A binder for this site on glutaredoxin faces a mixed chemical problem: exposed aromatic rings and a proline lie between a basic cluster and an acidic patch, so nonpolar surface must be covered without stranding nearby charges.

Target sequence: MSDVQEFIRETVTQHPVVLFMKGTAQFPQCGFSGKAIQILKSCGVKKLVTVNVLEDDEVRQGIKEFSSWPTIPQLYVAGEFIGGSDIMNEMNESGELKTLLEQSGATA

Starting minibinder, 85 residues: GEYEELAREAREYKDIDDVAALILQFYERKYKDDPEIRRLVRREIFRLMERLEDEYDEDELDEAESIRIFERMFRRIERLIRRVQ

Here is the predicted structure of the unmutated complex.
Amino acid sequence: MSDVQEFIRETVTQHPVVLFMKGTAQFPQCGFSGKAIQILKSCGVKKLVTVNVLEDDEVRQGIKEFSSWPTIPQLYVAGEFIGGSDIMNEMNESGELKTLLEQSGATA
Amino acid sequence: GEYEELAREAREYKDIDDVAALILQFYERKYKDDPEIRRLVRREIFRLMERLEDEYDEDELDEAESIRIFERMFRRIERLIRRVQ
Repeated sequence: MSDVQEFIRETVTQHPVVLFMKGTAQFPQCGFSGKAIQILKSCGVKKLVTVNVLEDDEVRQGIKEFSSWPTIPQLYVAGEFIGGSDIMNEMNESGELKTLLEQSGATA
Repeated sequence: GEYEELAREAREYKDIDDVAALILQFYERKYKDDPEIRRLVRREIFRLMERLEDEYDEDELDEAESIRIFERMFRRIERLIRRVQ
């Protein structure tokens, strides 16, 4: 396992909710990342960890390999890859995302 | 139709990742009931992005480049899907 793959694994397992995104929660740099942040806020997430992939090209490429998912953003809950902005939106509309986040303890 | 609408939207993106996200969003929605096709599309996008990142400055596309990348990815994926159907 490469150093960047180990960093990603440790990050997603040590925090209940991690979003790999373009920009920061305060200043998203891409509409897809901005939408992901809006969805998580609407679900009441309290302890969100974000990783800004624009700051580190190894993480930007490494996260795509880690998940076998080619795009940004990427949401992880309780160490499991959930999806990108698309899947987050669908799960938010159905209520499944909020339920998942509550079960992980991220909204406490 | 759908192609023309996506092509217009692709012009707005200056980043290979975002053009890919647009295309992935379309196929994930279109093939909601076919996880095999969705997996195939993700794999092909991944492969195409690796090649495109060698050819372009991935974060500074002009409109013509964004459209060219969109057309290349869309055409390749459509061909791939037709072969498995």

All structures were computed, and each effect on binding reflects how a structure prediction model judged the interface, with nothing measured. Each variant was built on, and compared with, the best design so far, called the working design.

The first variant carried Y13W/D18I. Binder Tyr13, in a loop, had rested against target Phe32, and Asp18 in helix 2 had formed a salt bridge with target Lys22. The modelled interface deteriorated sharply, and no reliable pose emerged. Either the bulkier ring or the lost charge could have been responsible.

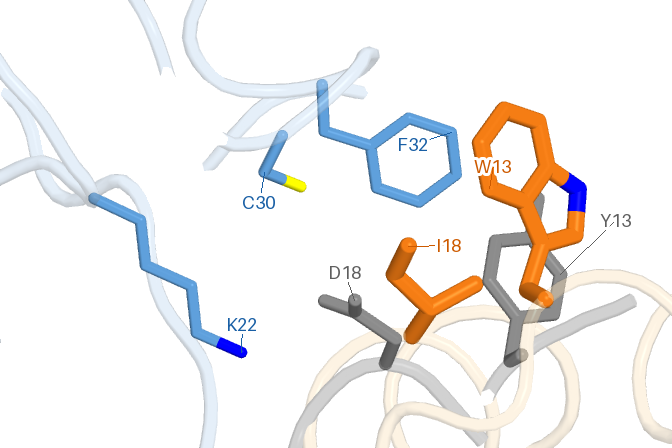
Y13W and D18I near target Lys22, Cys30 and Phe32, with old side chains gray, new ones orange and target residues blue. Here and below, any dashes link polar atoms that lie close in one sampled model; the text follows the consensus of the predictions, so the two can differ.

D17A/L24Q altered binder helix 2, where Asp17 had paired with target Lys22, Arg60 and Lys64, and Leu24 had lain against target Trp69. By the model, this variant was far less likely to bind. Its placement was uncertain, and the cost of removing the acid could not be separated from that of making a nonpolar contact polar.

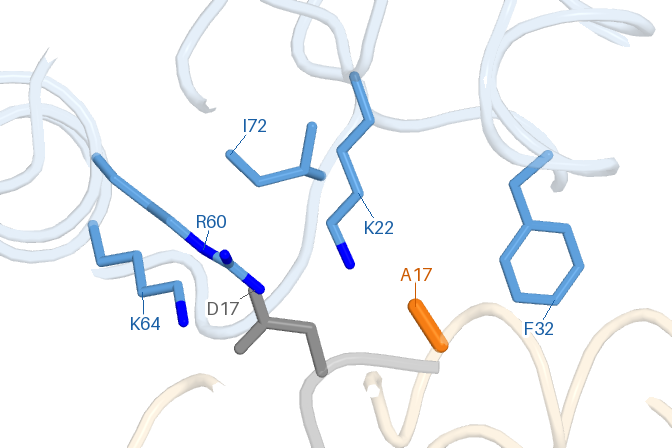
D17A with target Lys22, Arg60 and Lys64.

D15L replaced a binder loop aspartate that bridged target Lys22 and Arg60. The modelled interface deteriorated. No dependable pose remained, but leucine cannot form salt bridges, which suggests that the charge was useful here.

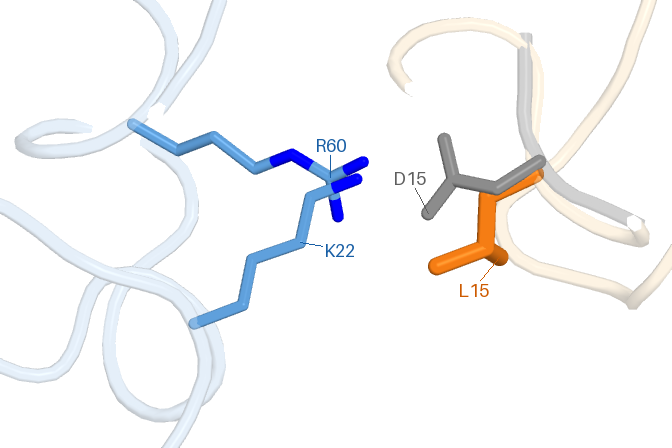
D15L beside target Lys22 and Arg60.

A20L/R42K changed binder Ala20 in helix 2, which grazed target Thr71, and Arg42 in helix 3, which lay against target Trp69. Predicted binding became far less likely, with no settled placement. Leucine may have crowded the interface, or lysine may have covered the indole less well than arginine's flat guanidinium group.

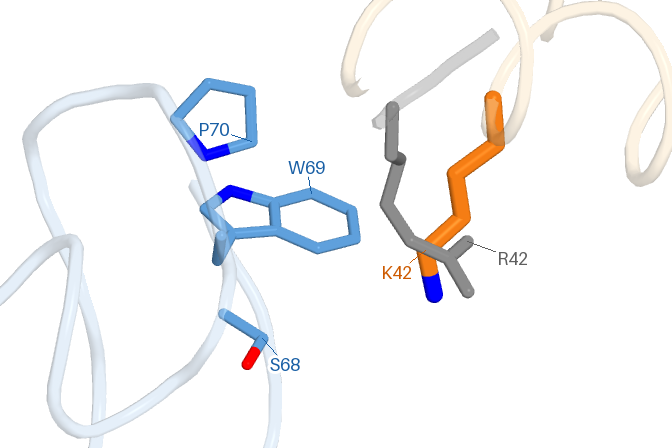
R42K with target Ser68, Trp69 and Pro70.

A21D swapped a helix 2 alanine that sat against target Phe32 and Thr71. The model judged binding less likely and could not place the binder with confidence. A carboxylate was probably costly to bury where a methyl group had fitted.

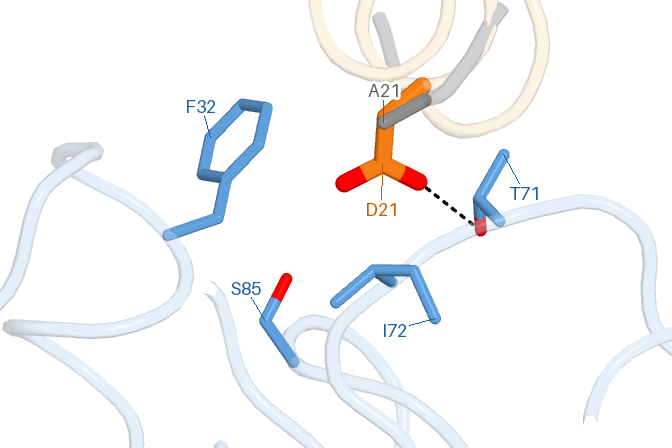
A21D among target Phe32, Thr71, Ile72 and Ser85.

L22Q/K32Y involved two marginal contacts, from binder Leu22 in helix 2 to target Phe32 and from binder loop residue Lys32 to target Glu90. The modelled interface deteriorated. Gln22 still brushed the ring, while Tyr32 found no steady partner; these small differences did not clearly explain the result.

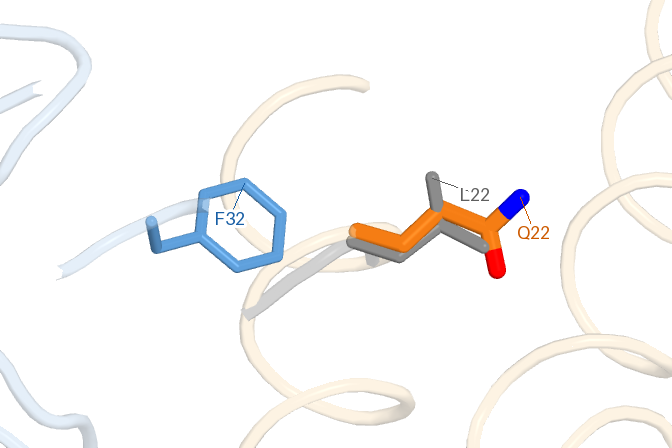
L22Q next to target Phe32.

In E53D/D59L, binder Glu53 of helix 3 had lightly touched target Gln61 and Lys64, and loop residue Asp59 had paired with target Arg60. The variant was much less likely to bind, by the model, and lacked a reliable pose. Weaker attraction to the basic cluster was plausible, though neither swap was tested alone.

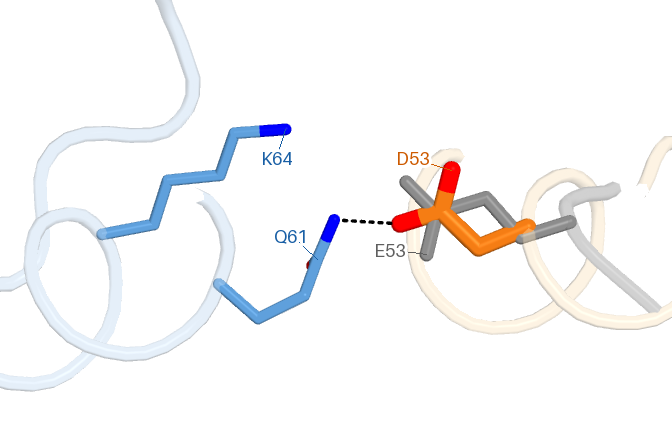
E53D near target Gln61 and Lys64.

E28L/M49Q was also made on the starting design. Binder Glu28 in helix 2 had skimmed target Asp86 and Ile87, and Met49 in helix 3 had rested on target Pro70. The modelled interface improved greatly, and this became the working design. Leu28 packed against target Trp69 and Asp86. Gln49 lay against target Lys64 and Pro70, hydrogen bonding to the lysine and to the proline backbone. Elsewhere, binder Arg38 gained a salt bridge to target Glu90, although binder Glu50 approached the like-charged target Glu65. Removing an acid from beside the acidic patch and adding hydrogen bonds may both have helped.

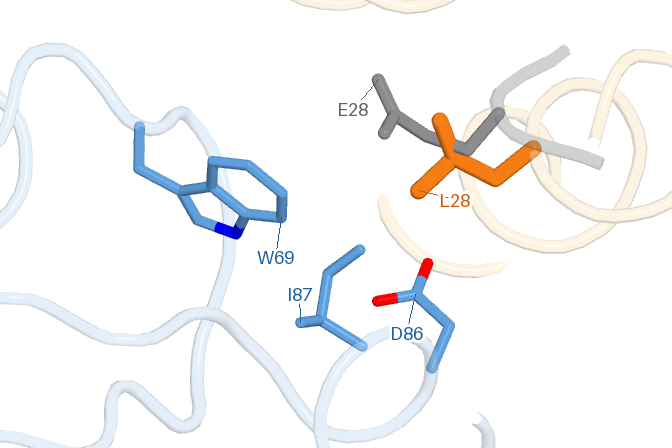
E28L with target Trp69, Asp86 and Ile87.

D15G/L28I exchanged the binder aspartate paired with target Lys22 and Arg60, and the new leucine on target Trp69 and Asp86. The modelled interface deteriorated severely. The binder shifted, with Gly15 only grazing target Lys22 and Ile28 only grazing target Asp86 and Glu90. New polar contacts formed, but binder Asp17 lost target Lys64 and binder Ala21 lost target Thr71. Lost charge, a looser loop or isoleucine's branching near the backbone could each have contributed.

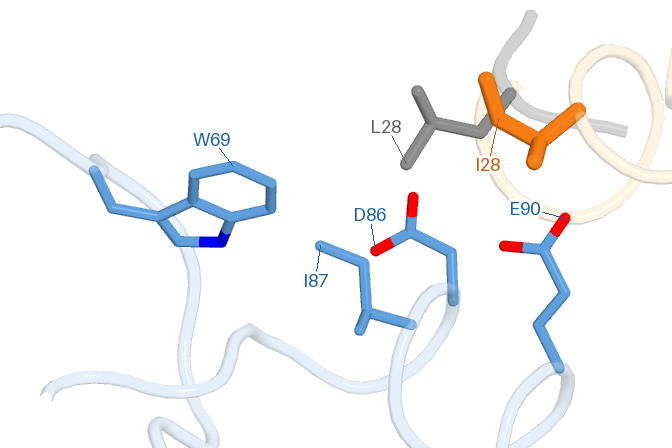
L28I with target Trp69, Asp86, Ile87 and Glu90.

Q25G removed a helix 2 side chain that by then made only glancing contact with target Phe32 and Asp86. The model rated this variant more likely to bind, and the swap was carried forward. Gly25 scarcely met the target, but binder Leu28 now packed against target Ile87. Although glycine usually destabilizes helices, the freed space may have let this one settle more snugly.

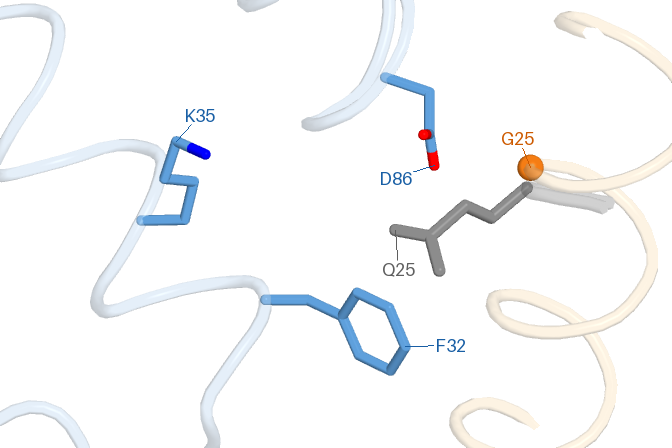
Q25G near target Phe32, Lys35 and Asp86.

L22V shortened the helix 2 residue at the edge of target Phe32. The modelled interface was essentially unchanged, and the working design kept leucine. Valine brushed the ring just as lightly, consistent with a peripheral position, while binder Asp59 came near target Asp57 without evident cost.

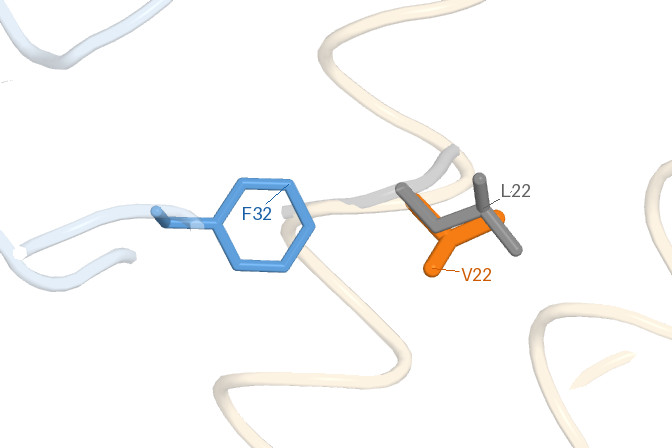
L22V beside target Phe32.

Q49K replaced the binder glutamine that lay on target Pro70 and hydrogen bonded to its backbone. Binding became far less likely, by the model. Lys49 kept the packing but lost the hydrogen bond and placed a positive charge near target Lys64, probably adding repulsion to the loss.

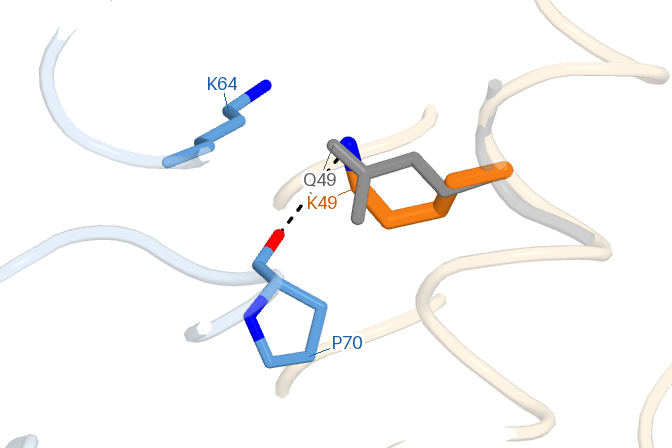
Q49K with target Lys64 and Pro70.

L28W/F46M changed binder Leu28, which contacted target Trp69 and Ile87, and Phe46 in helix 3, which covered target Lys64, Glu65, Ser68 and Pro70. The modelled interface deteriorated. Trp28 kept both partners and added target Asp86, while Met46 lay on target Ser68, Trp69 and Pro70. Packing remained extensive, so the contacts offered no clear explanation, though the phenyl ring may have fitted better.

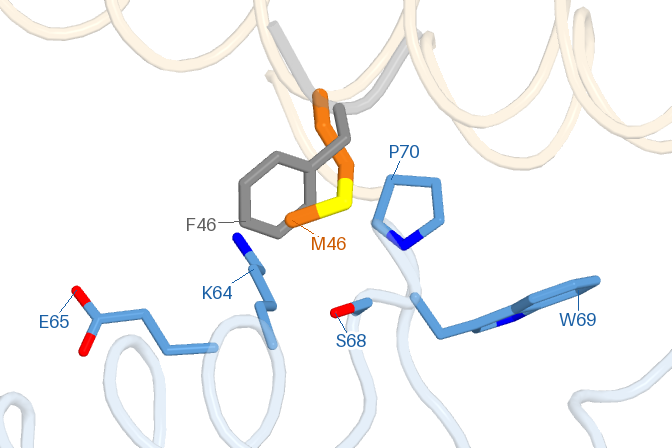
F46M among target Lys64, Glu65, Ser68, Trp69 and Pro70.

R38H/Q49I altered two helix 3 residues: Arg38, paired with target Glu90, and Gln49, bonded to the backbone of target Pro70. The model found the variant less likely to bind. His38 had no stable contact, Ile49 hardly reached the proline, and binder Glu53 lost a salt bridge to target Lys64. Any of these lost polar links could have mattered.

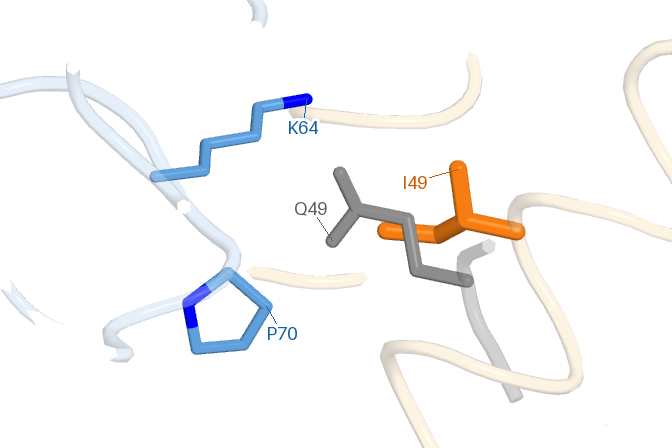
Q49I near target Lys64 and Pro70.

R42D/I45A also fell in helix 3. Binder Arg42 had lain on target Trp69 and hydrogen bonded to the backbone of target Ser68, while Ile45 had covered target Pro70. The modelled interface deteriorated greatly. Asp42 still met the indole but lacked the hydrogen bond, and Ala45 only skimmed the proline, suggesting that one or both replacements were too short.

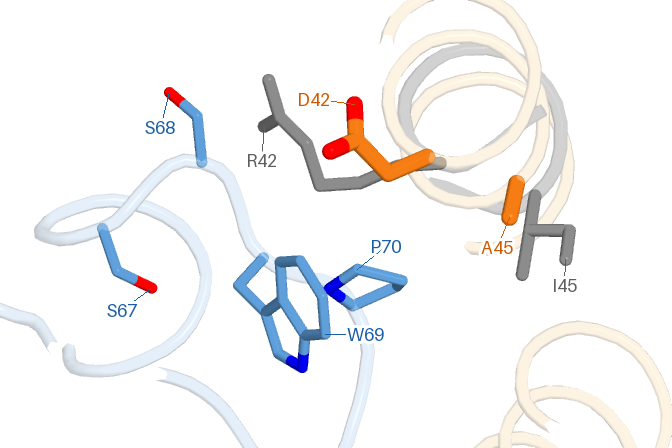
R42D and I45A with target Ser68, Trp69 and Pro70.

Y13M/D17E changed the binder tyrosine on target Phe32 and the aspartate bridging target Lys22, Arg60 and Lys64. The modelled interface improved, and both swaps entered the working design. Met13 kept the ring contact. Glu17 preserved the salt bridges and packed against target Lys22 and Arg60 instead of Lys64. The longer acid may have reached the cluster more comfortably, though flexible methionine could equally have contributed.

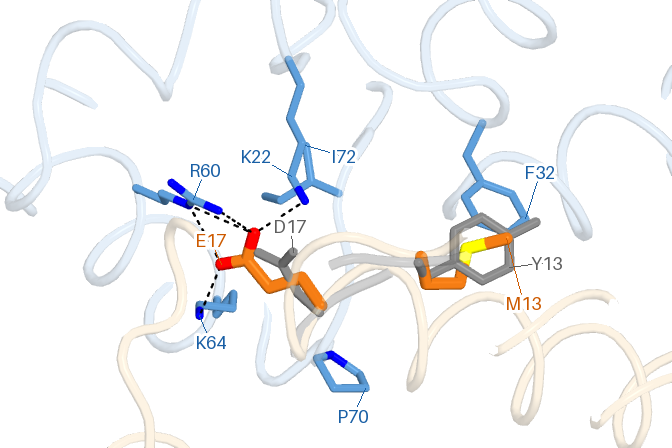
Y13M and D17E with target Lys22, Phe32, Arg60 and Lys64.

R29E reversed the charge of a helix 2 arginine that paired with target Asp86. By the model, the variant was less likely to bind. Glu29 made no steady contact, and binder Leu28 traded target Ile87 for Asp86. The acidic patch presumably favored a positive partner here.

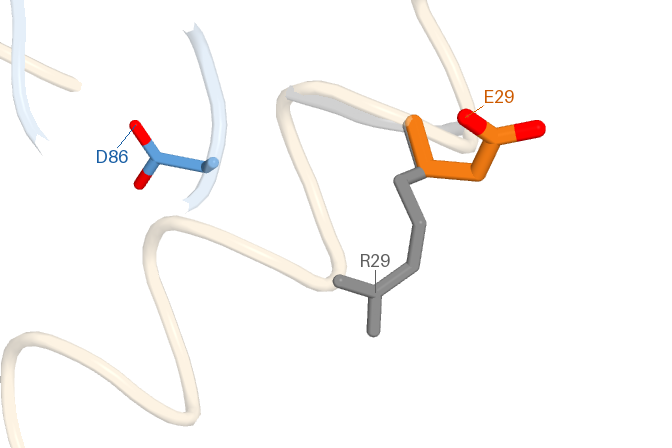
R29E beside target Asp86.

The best design overall carried Y13M/D17E/Q25G/E28L/M49Q. Its interface was confidently predicted, and the model rated it far more likely to bind than the start.

Final sequence: GEYEELAREAREMKDIEDVAALILGFYLRKYKDDPEIRRLVRREIFRLQERLEDEYDEDELDEAESIRIFERMFRRIERLIRRVQ

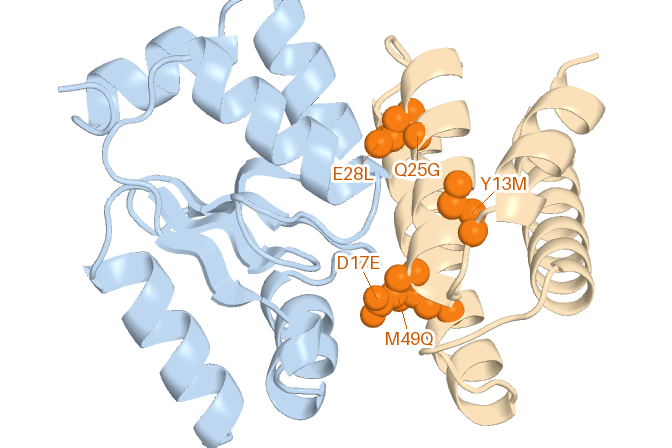
The final complex, with the target pale blue, the binder pale orange and side chains that differ from the start as orange spheres.

Overall, the predictions favored a nonpolar center flanked by matched charges. Binder Leu24, Leu28, Ile45 and Phe46 covered the target's Trp69 and Pro70 surface, with Leu28 extending to target Ile87 once position 25 was glycine. Binder Met13 and the small Ala21 met target Phe32, while binder Arg42 and Gln49 supplied hydrogen bonds to the target backbone at Ser68 and Pro70. Acids at binder positions 15, 17, 18 and 53 answered the target's Lys22, Arg60 and Lys64 cluster, and arginines at 29 and 38 answered target Asp86 and Glu90.

Single swaps argued against a hydrophobic replacement for the acid at binder position 15, an acid at 21 or 29, and a positive charge at 49. Paired swaps suggested, less directly, that the model also disfavored stripping other acids from around the basic cluster or shortening the side chains over target Trp69 and Pro70.